# Design review: a nanobody against deoxyribose-phosphate aldolase

The starting design is a nanobody that rests its CDR2 and CDR3 loops against a helix and a neighbouring strand of deoxyribose-phosphate aldolase from the Microgenomates group. All structures and binding effects here are predicted by computation; none is measured.

Target sequence: MNSINPKVLDFANHSADATEKDIQKLCEAVLQYGFNSAFVNPIHVKLAKSYVQDKAKVGTVISFPLGQDIRDVKIHSIREAIQDGADELDVVPR

Starting design: EVQLLESGGGLVQPGGSLRLSCAASGRTSSISSEGWFRQAPGKGREFVATIIVIAGITYYGDSVKGRFTISRDNSKNTAYLQMNSLRAEDTAVYYCAAADRIEIYLGRGNANDYWGQGTQVTVSS

Predicted structure:
Amino acid sequence: MNSINPKVLDFANHSADATEKDIQKLCEAVLQYGFNSAFVNPIHVKLAKSYVQDKAKVGTVISFPLGQDIRDVKIHSIREAIQDGADELDVVPR
Amino acid sequence: EVQLLESGGGLVQPGGSLRLSCAASGRTSSISSEGWFRQAPGKGREFVATIIVIAGITYYGDSVKGRFTISRDNSKNTAYLQMNSLRAEDTAVYYCAAADRIEIYLGRGNANDYWGQGTQVTVSS
């Protein structure tokens, strides 16, 4: 079996209604199957990190999906996600 | 494509200082993070430092904290690694790397999409 590159588990755009139980299930799957990362909306970074701790990475998106946040808002979002424990950040370009 | 060109390596005595440069060219607007890795003979590649381009936030490997400083001149698309208080264990080939994604905690993640060819730093008494 080929090595799997670190994979991002994206929530579709409907993931705006993702629950904390959905995040728990996502993180359990990441740990069970040995994926490198769990990708969640910024509001769930801290929760996801609490589940995976040092065993996997937590990823998030910045200015998703439109990339239309002004520069200072993007920077603030980056800082907050890092403080909450994000390991990888995808910044959506304008 | 992005191309990375390192410069500034060389031979230096313990306790000395050296400054590495990494000039980026090509489609540099896609770069979200830039950093330095090193590889000593017979060892795996080790994270040294990262800078997040838009925010200017920096991270360092534990072995270099307090001694090395990463900075970036965004107008020149050039990152710098100032290495002070050099020790024999800092001897390695140093690689500049850049990624389209911000990668905070290092290792061998696939976040680093572009690599320079490396520059030798030798610390010898």

Numbering is sequential along each chain and follows no antibody scheme. CDR2 covers the helix: binder I54 lies against target R71 and I75, binder I57 against target R79, and binder Y59 against target I82. CDR3 runs beside the strand, where binder I102 and I104 make backbone hydrogen bonds with target L89 and D87, respectively, and binder R101 forms salt bridges with target E88 and D90.

Every mutation is in the binder, and each mutant is compared with the parent sequence, meaning the best design at that point.

## The helix face and the strand edge

The first mutant combines I57E and R101Y. Binder I57 leans on target R79, while binder R101 lies against target F39 and pairs with the acids E88 and D90. The complex is predicted to hold less tightly than that of the parent sequence. No reliable placement emerges for the mutant. Tyrosine cannot replace the salt bridges, a plausible cost, though the glutamate may also contribute.

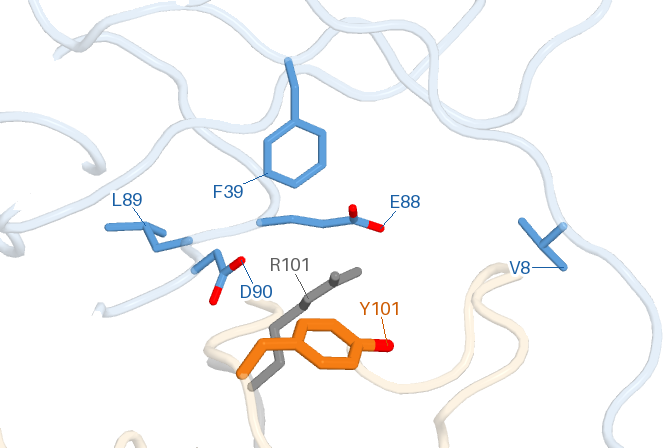
R101Y beside target V8, F39, E88, L89 and D90, with the old side chain gray, the new one orange and target residues blue. The close-ups each come from a single predicted structure, whose polar contacts are dashed; only those that persist from model to model count as bonds in the text.

I102W enlarges the binder residue seated against target I78 and L89, and G109Q adds a side chain where the loop grazes target K57. Together they are predicted to leave a much poorer binder, with no dependable position on the target. The indole may be too bulky to fit while the adjoining backbones stay paired.

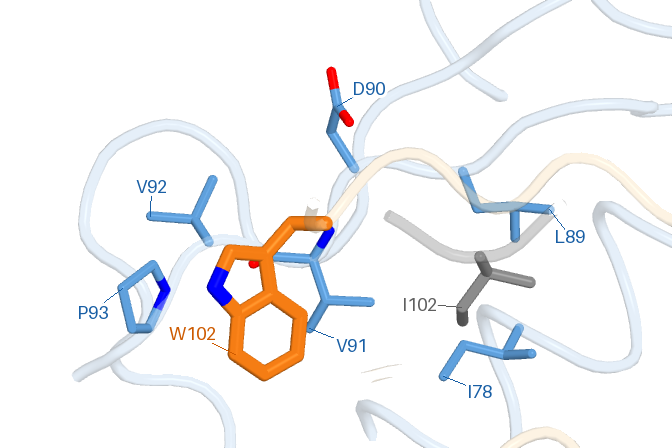
I102W laid onto the parent's pose, near target I78 and L89 through P93.

I52S and Y105T shrink two binder side chains, the first just reaching target I82 and the second resting on target D87. Computed association is on par with the parent sequence, and neither mutation is kept. Binder S52 has no lasting contact, while T105 still meets target D87, suggesting that this contact does not need an aromatic ring.

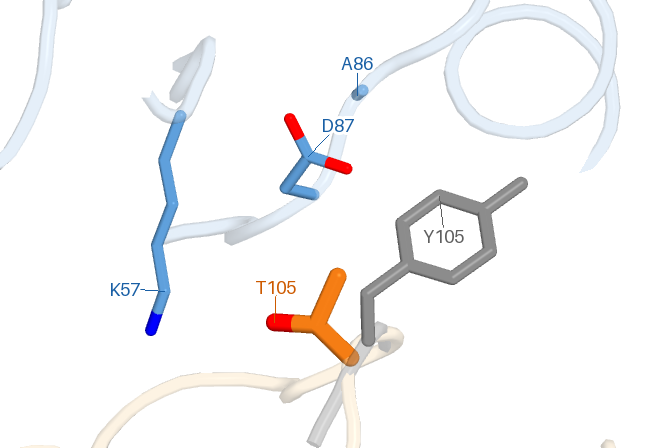
Y105T with target K57, A86 and D87.

I57V trims the residue beside target R79, and I102Q puts an amide where isoleucine meets target I78 and L89. This mutant is predicted to bind far less tightly than the parent sequence. Its geometry is unresolved, but a polar group would probably lose water on this nonpolar patch without gaining hydrogen bonds in return. The valine's share is unknown.

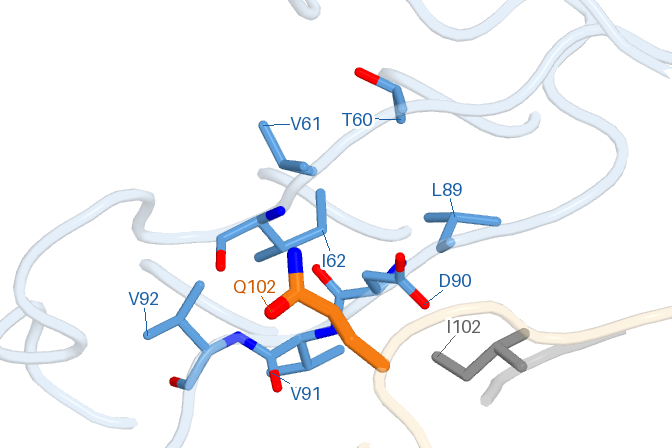
I102Q laid onto the parent's pose, among target T60 through I62 and L89 through V92.

R101H replaces the binder's partner for target E88 and D90, while E103S removes a negative charge close to target E88. The pair is predicted to make a poorer binder, and the model settles on no clear arrangement. Histidine is shorter than arginine and mostly neutral, so lost salt bridges may outweigh any relief of repulsion.

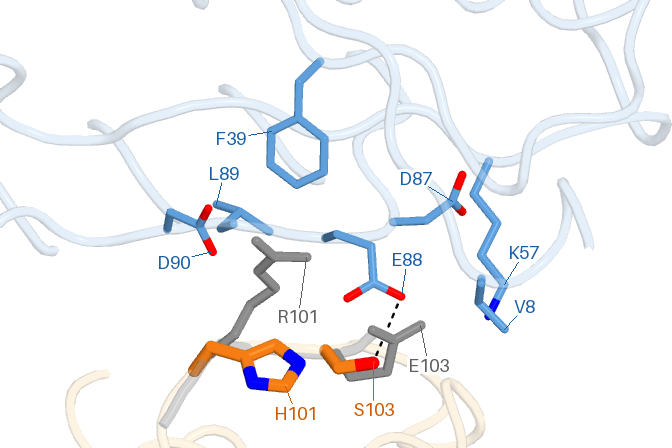
R101H and E103S near target F39, K57 and D87 through D90.

I54F brings a ring to the contact with target R71 and I75, and I102L moves the side-chain branch facing target I78 and L89. Modelled association is strongly disfavored relative to the parent sequence, and the new contacts cannot be assigned. Both replacements are hydrophobic, which points to a problem of shape at one site or both.

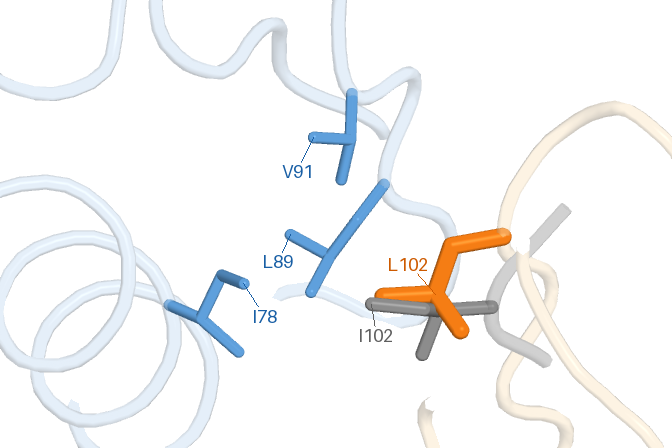
I102L with target I78, L89 and V91.

I54N and I57V both alter CDR2, where the isoleucines cover target R71, I75 and R79. The complex is expected to be far weaker than that of the parent sequence. No trustworthy structure results, but a polar residue beside a shortened one plausibly leaves too little nonpolar cover on the helix, even with CDR3 unchanged.

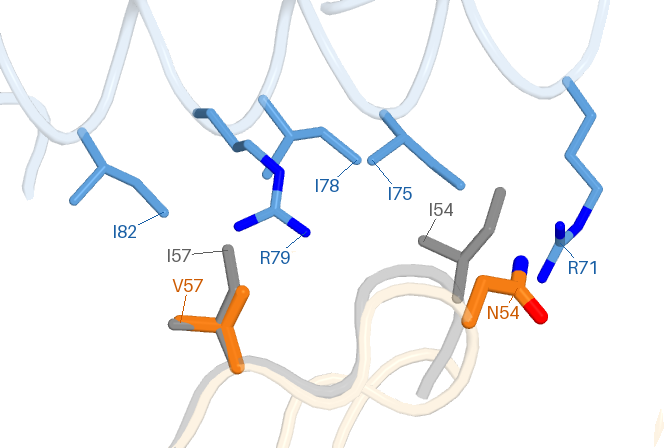
I54N and I57V laid onto the parent's pose, along target R71, I75, I78, R79 and I82.

## Around the acidic patch

E103R reverses the binder charge near target E88, and N110A changes a residue with no persistent contact. Against the parent sequence, they are predicted to leave a much poorer binder, with no well-defined binding mode. The contacts do not explain this, since charge alone would favor arginine next to an acid.

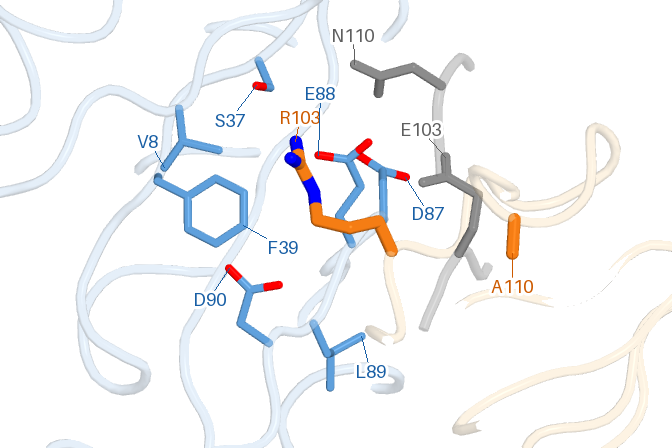
E103R and N110A laid onto the parent's pose, near target S37, F39 and D87 through D90.

I52L alters a marginal contact with target I82, and R101S removes the long side chain reaching target F39, E88 and D90. Predicted association is strongly disfavored relative to the parent sequence. The mutant cannot be placed with confidence. Serine has neither arginine's reach nor its charge, making it the likelier cause, though it is not tested alone.

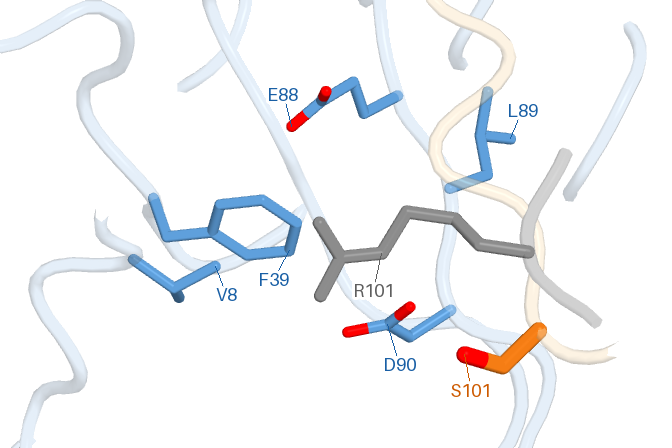
R101S, from the mutant with I52L, laid onto the parent's pose near target F39, E88 and D90.

E103S again removes the acid near target E88, now with N110V at a position lacking a regular partner. The mutant is predicted to bind about as tightly as the parent sequence, which stays in place. Binder S103 brushes target D87 and E88, and binder V110 brushes target K57. The like-charge pairing seems to cost little, and R101H now looks the likelier source of the loss in the earlier E103S mutant.

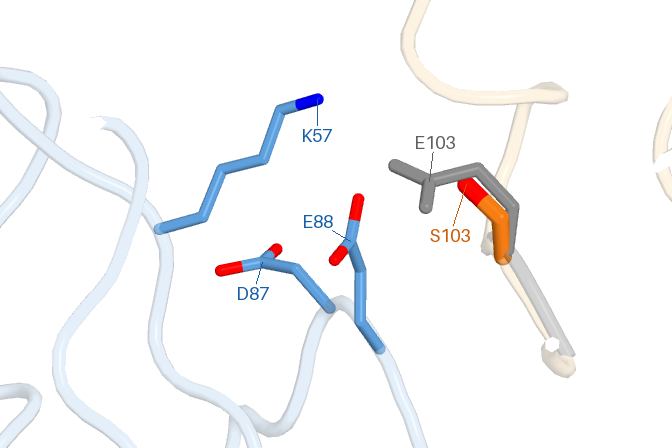
E103S with target K57, D87 and E88.

Y59E puts an acid where a ring rests on target I82, and R101S gives up the salt bridges to target E88 and D90. The prediction is a much poorer binder, with uncertain contacts. Both loops may suffer, as a carboxylate suits a nonpolar neighbour poorly and serine cannot balance the target's acids.

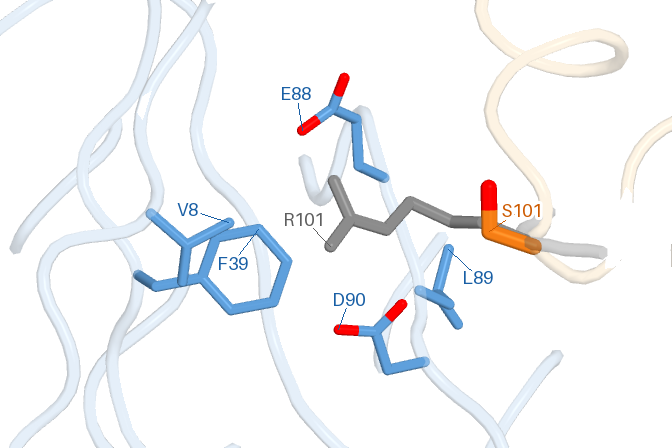
R101S, from the mutant with Y59E, laid onto the parent's pose near target F39, E88 and D90.

I54D introduces an acid at the contact with target R71 and I75, while R101T shortens the residue serving target F39, E88 and D90. Computed association is disfavored relative to the parent sequence, and no firm placement is found. Lost packing and salt bridges are plausible causes, though the contacts do not show why the drop is smaller than for the R101S mutants.

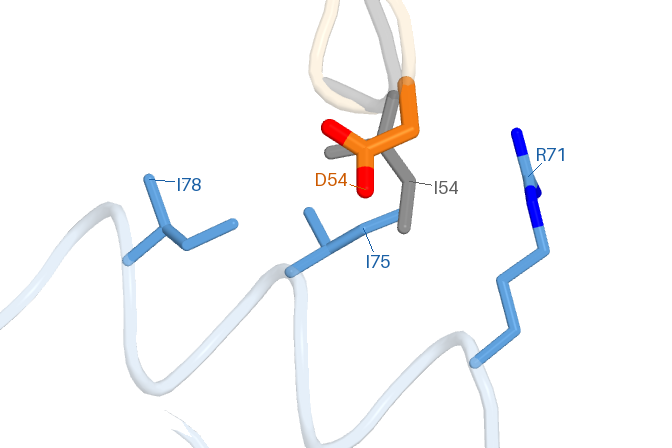
I54D laid onto the parent's pose, beside target R71, I75 and I78.

## CDR2 on the helix and the length of CDR3

I57M puts a longer, flexible side chain against target R79, and G107E changes a binder glycine with no stable contact. The mutant is predicted to bind more tightly, and it becomes the parent sequence. Binder M57 keeps target R79 and also reaches I82. Binder E107 only skims target K57, but the neighbouring binder R108 gains salt bridges to target D10 and E88. Wider helix coverage, a repositioned CDR3 or both could account for the gain.

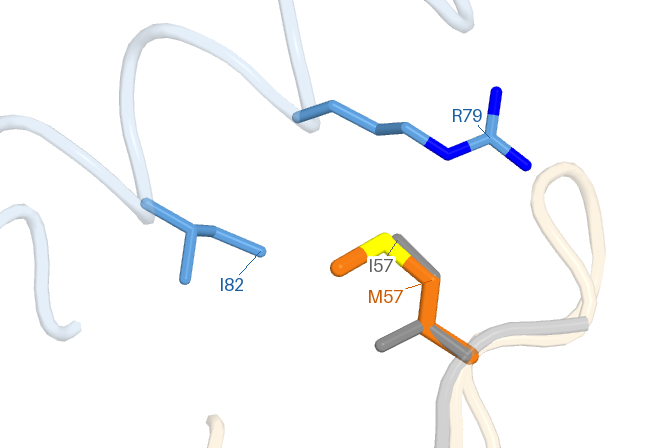
I57M with target R79 and I82.

I102Y and E103Y place rings side by side in CDR3. In this parent, binder I102 sits against target I78, L89 and V91, and binder E103 lightly touches target D87 and E88. The pair is predicted to leave a much poorer binder, lacking a credible docked structure. As with tryptophan, crowding at binder position 102 is a reasonable inference, though the second tyrosine may add to it.

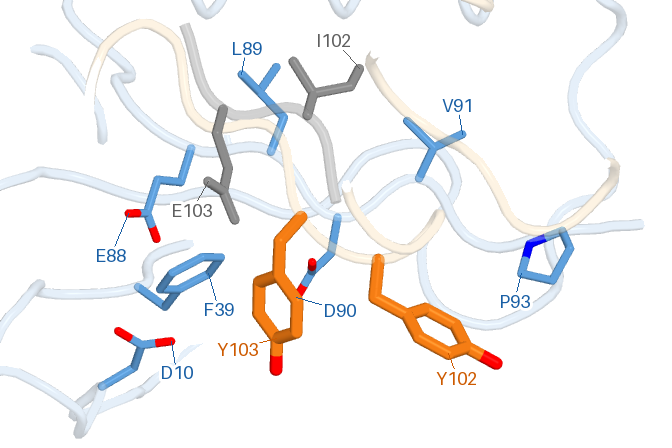
I102Y and E103Y laid onto the parent's pose, near target D10, F39 and E88 through V91.

A55F enlarges a residue in glancing contact with target I75 and R79. Its companion, R108N, replaces the arginine that pairs with target D10 and E88 and hydrogen-bonds to the backbone of target V8. Modelled association is strongly disfavored relative to the parent sequence, and the arrangement is unclear. The ring may crowd the helix, or the lost charge may matter; this mutant cannot separate the two.

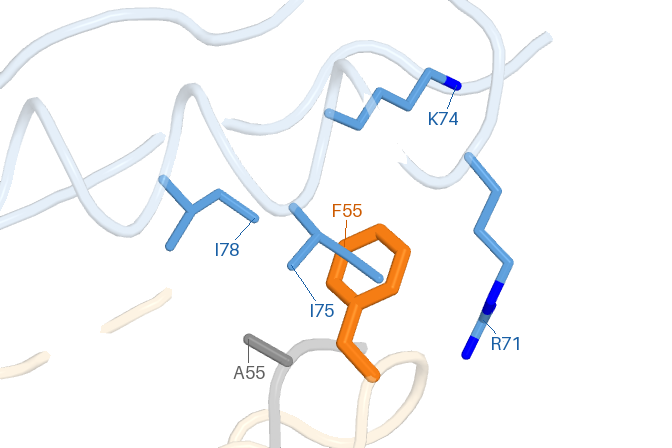
A55F beside target R71, K74, I75 and I78.

A55G removes the methyl near target I75 and R79, and I104V shortens the residue against target I82 and D87. The complex is predicted to be tighter than that of the parent sequence, and both mutations carry forward. Binder V104 retains those contacts and the backbone bond to target D87. Binder G55 grazes target R71 and I75, and binder M57 now meets target I78. Smaller side chains may let the loops settle differently, but the contacts explain the gain only partly: binder I54 loses its backbone hydrogen bond to target R71, and binder R108 loses its salt bridges.

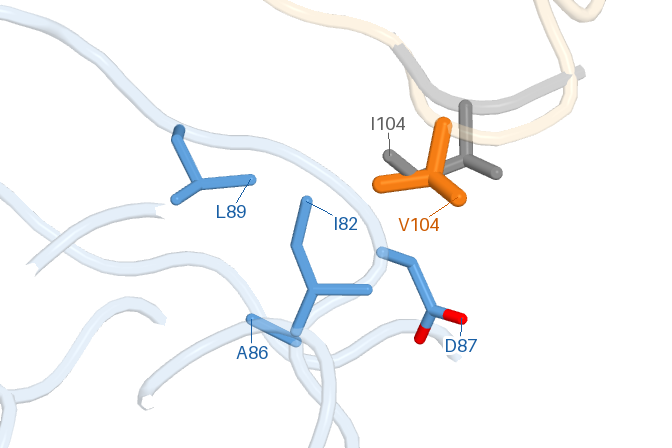
I104V with target I82, A86, D87 and L89.

I54L reshapes the side chain on target R71 and I75, and N112G changes a binder residue without a consistent contact. They are predicted to make a better binder, and both join the parent sequence. Binder L54 extends its packing to target K74 and I78, and binder M57 picks up target I75. Fuller coverage of the helix is the likely reason, although binder G112, still without a steady partner, could act through loop shape.

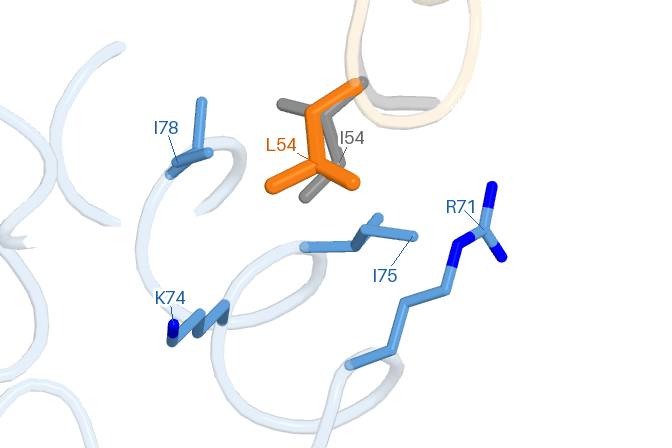
I54L with target R71, K74, I75 and I78.

Y59W enlarges the ring on target I82, and I102L changes the branching against target I78 and L89. Predicted association is strongly disfavored relative to the parent sequence, with no reliable structure to inspect. Both mutants containing I102L fare badly, suggesting that the site prefers isoleucine's shape, although each also brings a larger residue into CDR2.

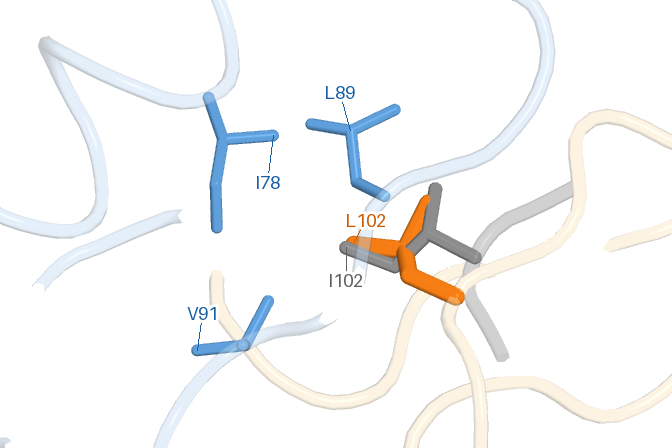
I102L, from the mutant with Y59W, beside target I78, L89 and V91.

## The whole interface

The best design carries I54L, A55G, I57M, I104V, G107E and N112G. It is predicted to bind far better than the starting design, with moderate confidence in the modelled interface.

Final design: EVQLLESGGGLVQPGGSLRLSCAASGRTSSISSEGWFRQAPGKGREFVATIIVLGGMTYYGDSVKGRFTISRDNSKNTAYLQMNSLRAEDTAVYYCAAADRIEVYLERGNAGDYWGQGTQVTVSS

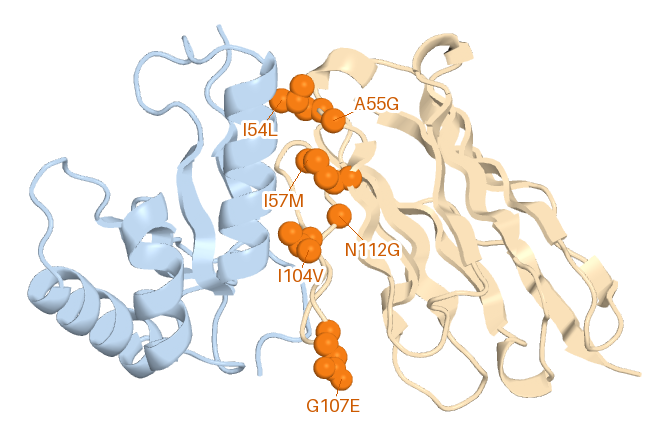
The final complex, with the target pale blue, the binder pale orange and side chains that differ from the start as orange spheres.

Along the target strand, the predictions favor a CDR3 that pairs its backbone with target L89 and D87, using isoleucine at binder position 102 and a compact branched residue such as valine at 104. They favor arginine at binder 101, which in the final design lies against target F39 and forms salt bridges with target D10, E88 and D90. Binder E103 ends up paired with target K57 despite its closeness to target E88. Serine at binder 103 and threonine at 105 appear tolerated in the starting design.

On the target helix, the predictions favor leucine at binder 54 and methionine at 57, together covering target I75 and I78, with a small residue at binder 55 and binder Y59 retained against target I82. They argue against replacing binder R101 or I102, against polar or acidic residues at binder 54, 57 and 59 in place of the packing side chains, and against added bulk at 55 or 103. Because every mutation comes paired with another, these preferences are inferences, best supported at binder positions 101 and 102, where every replacement tried accompanies weaker predicted binding.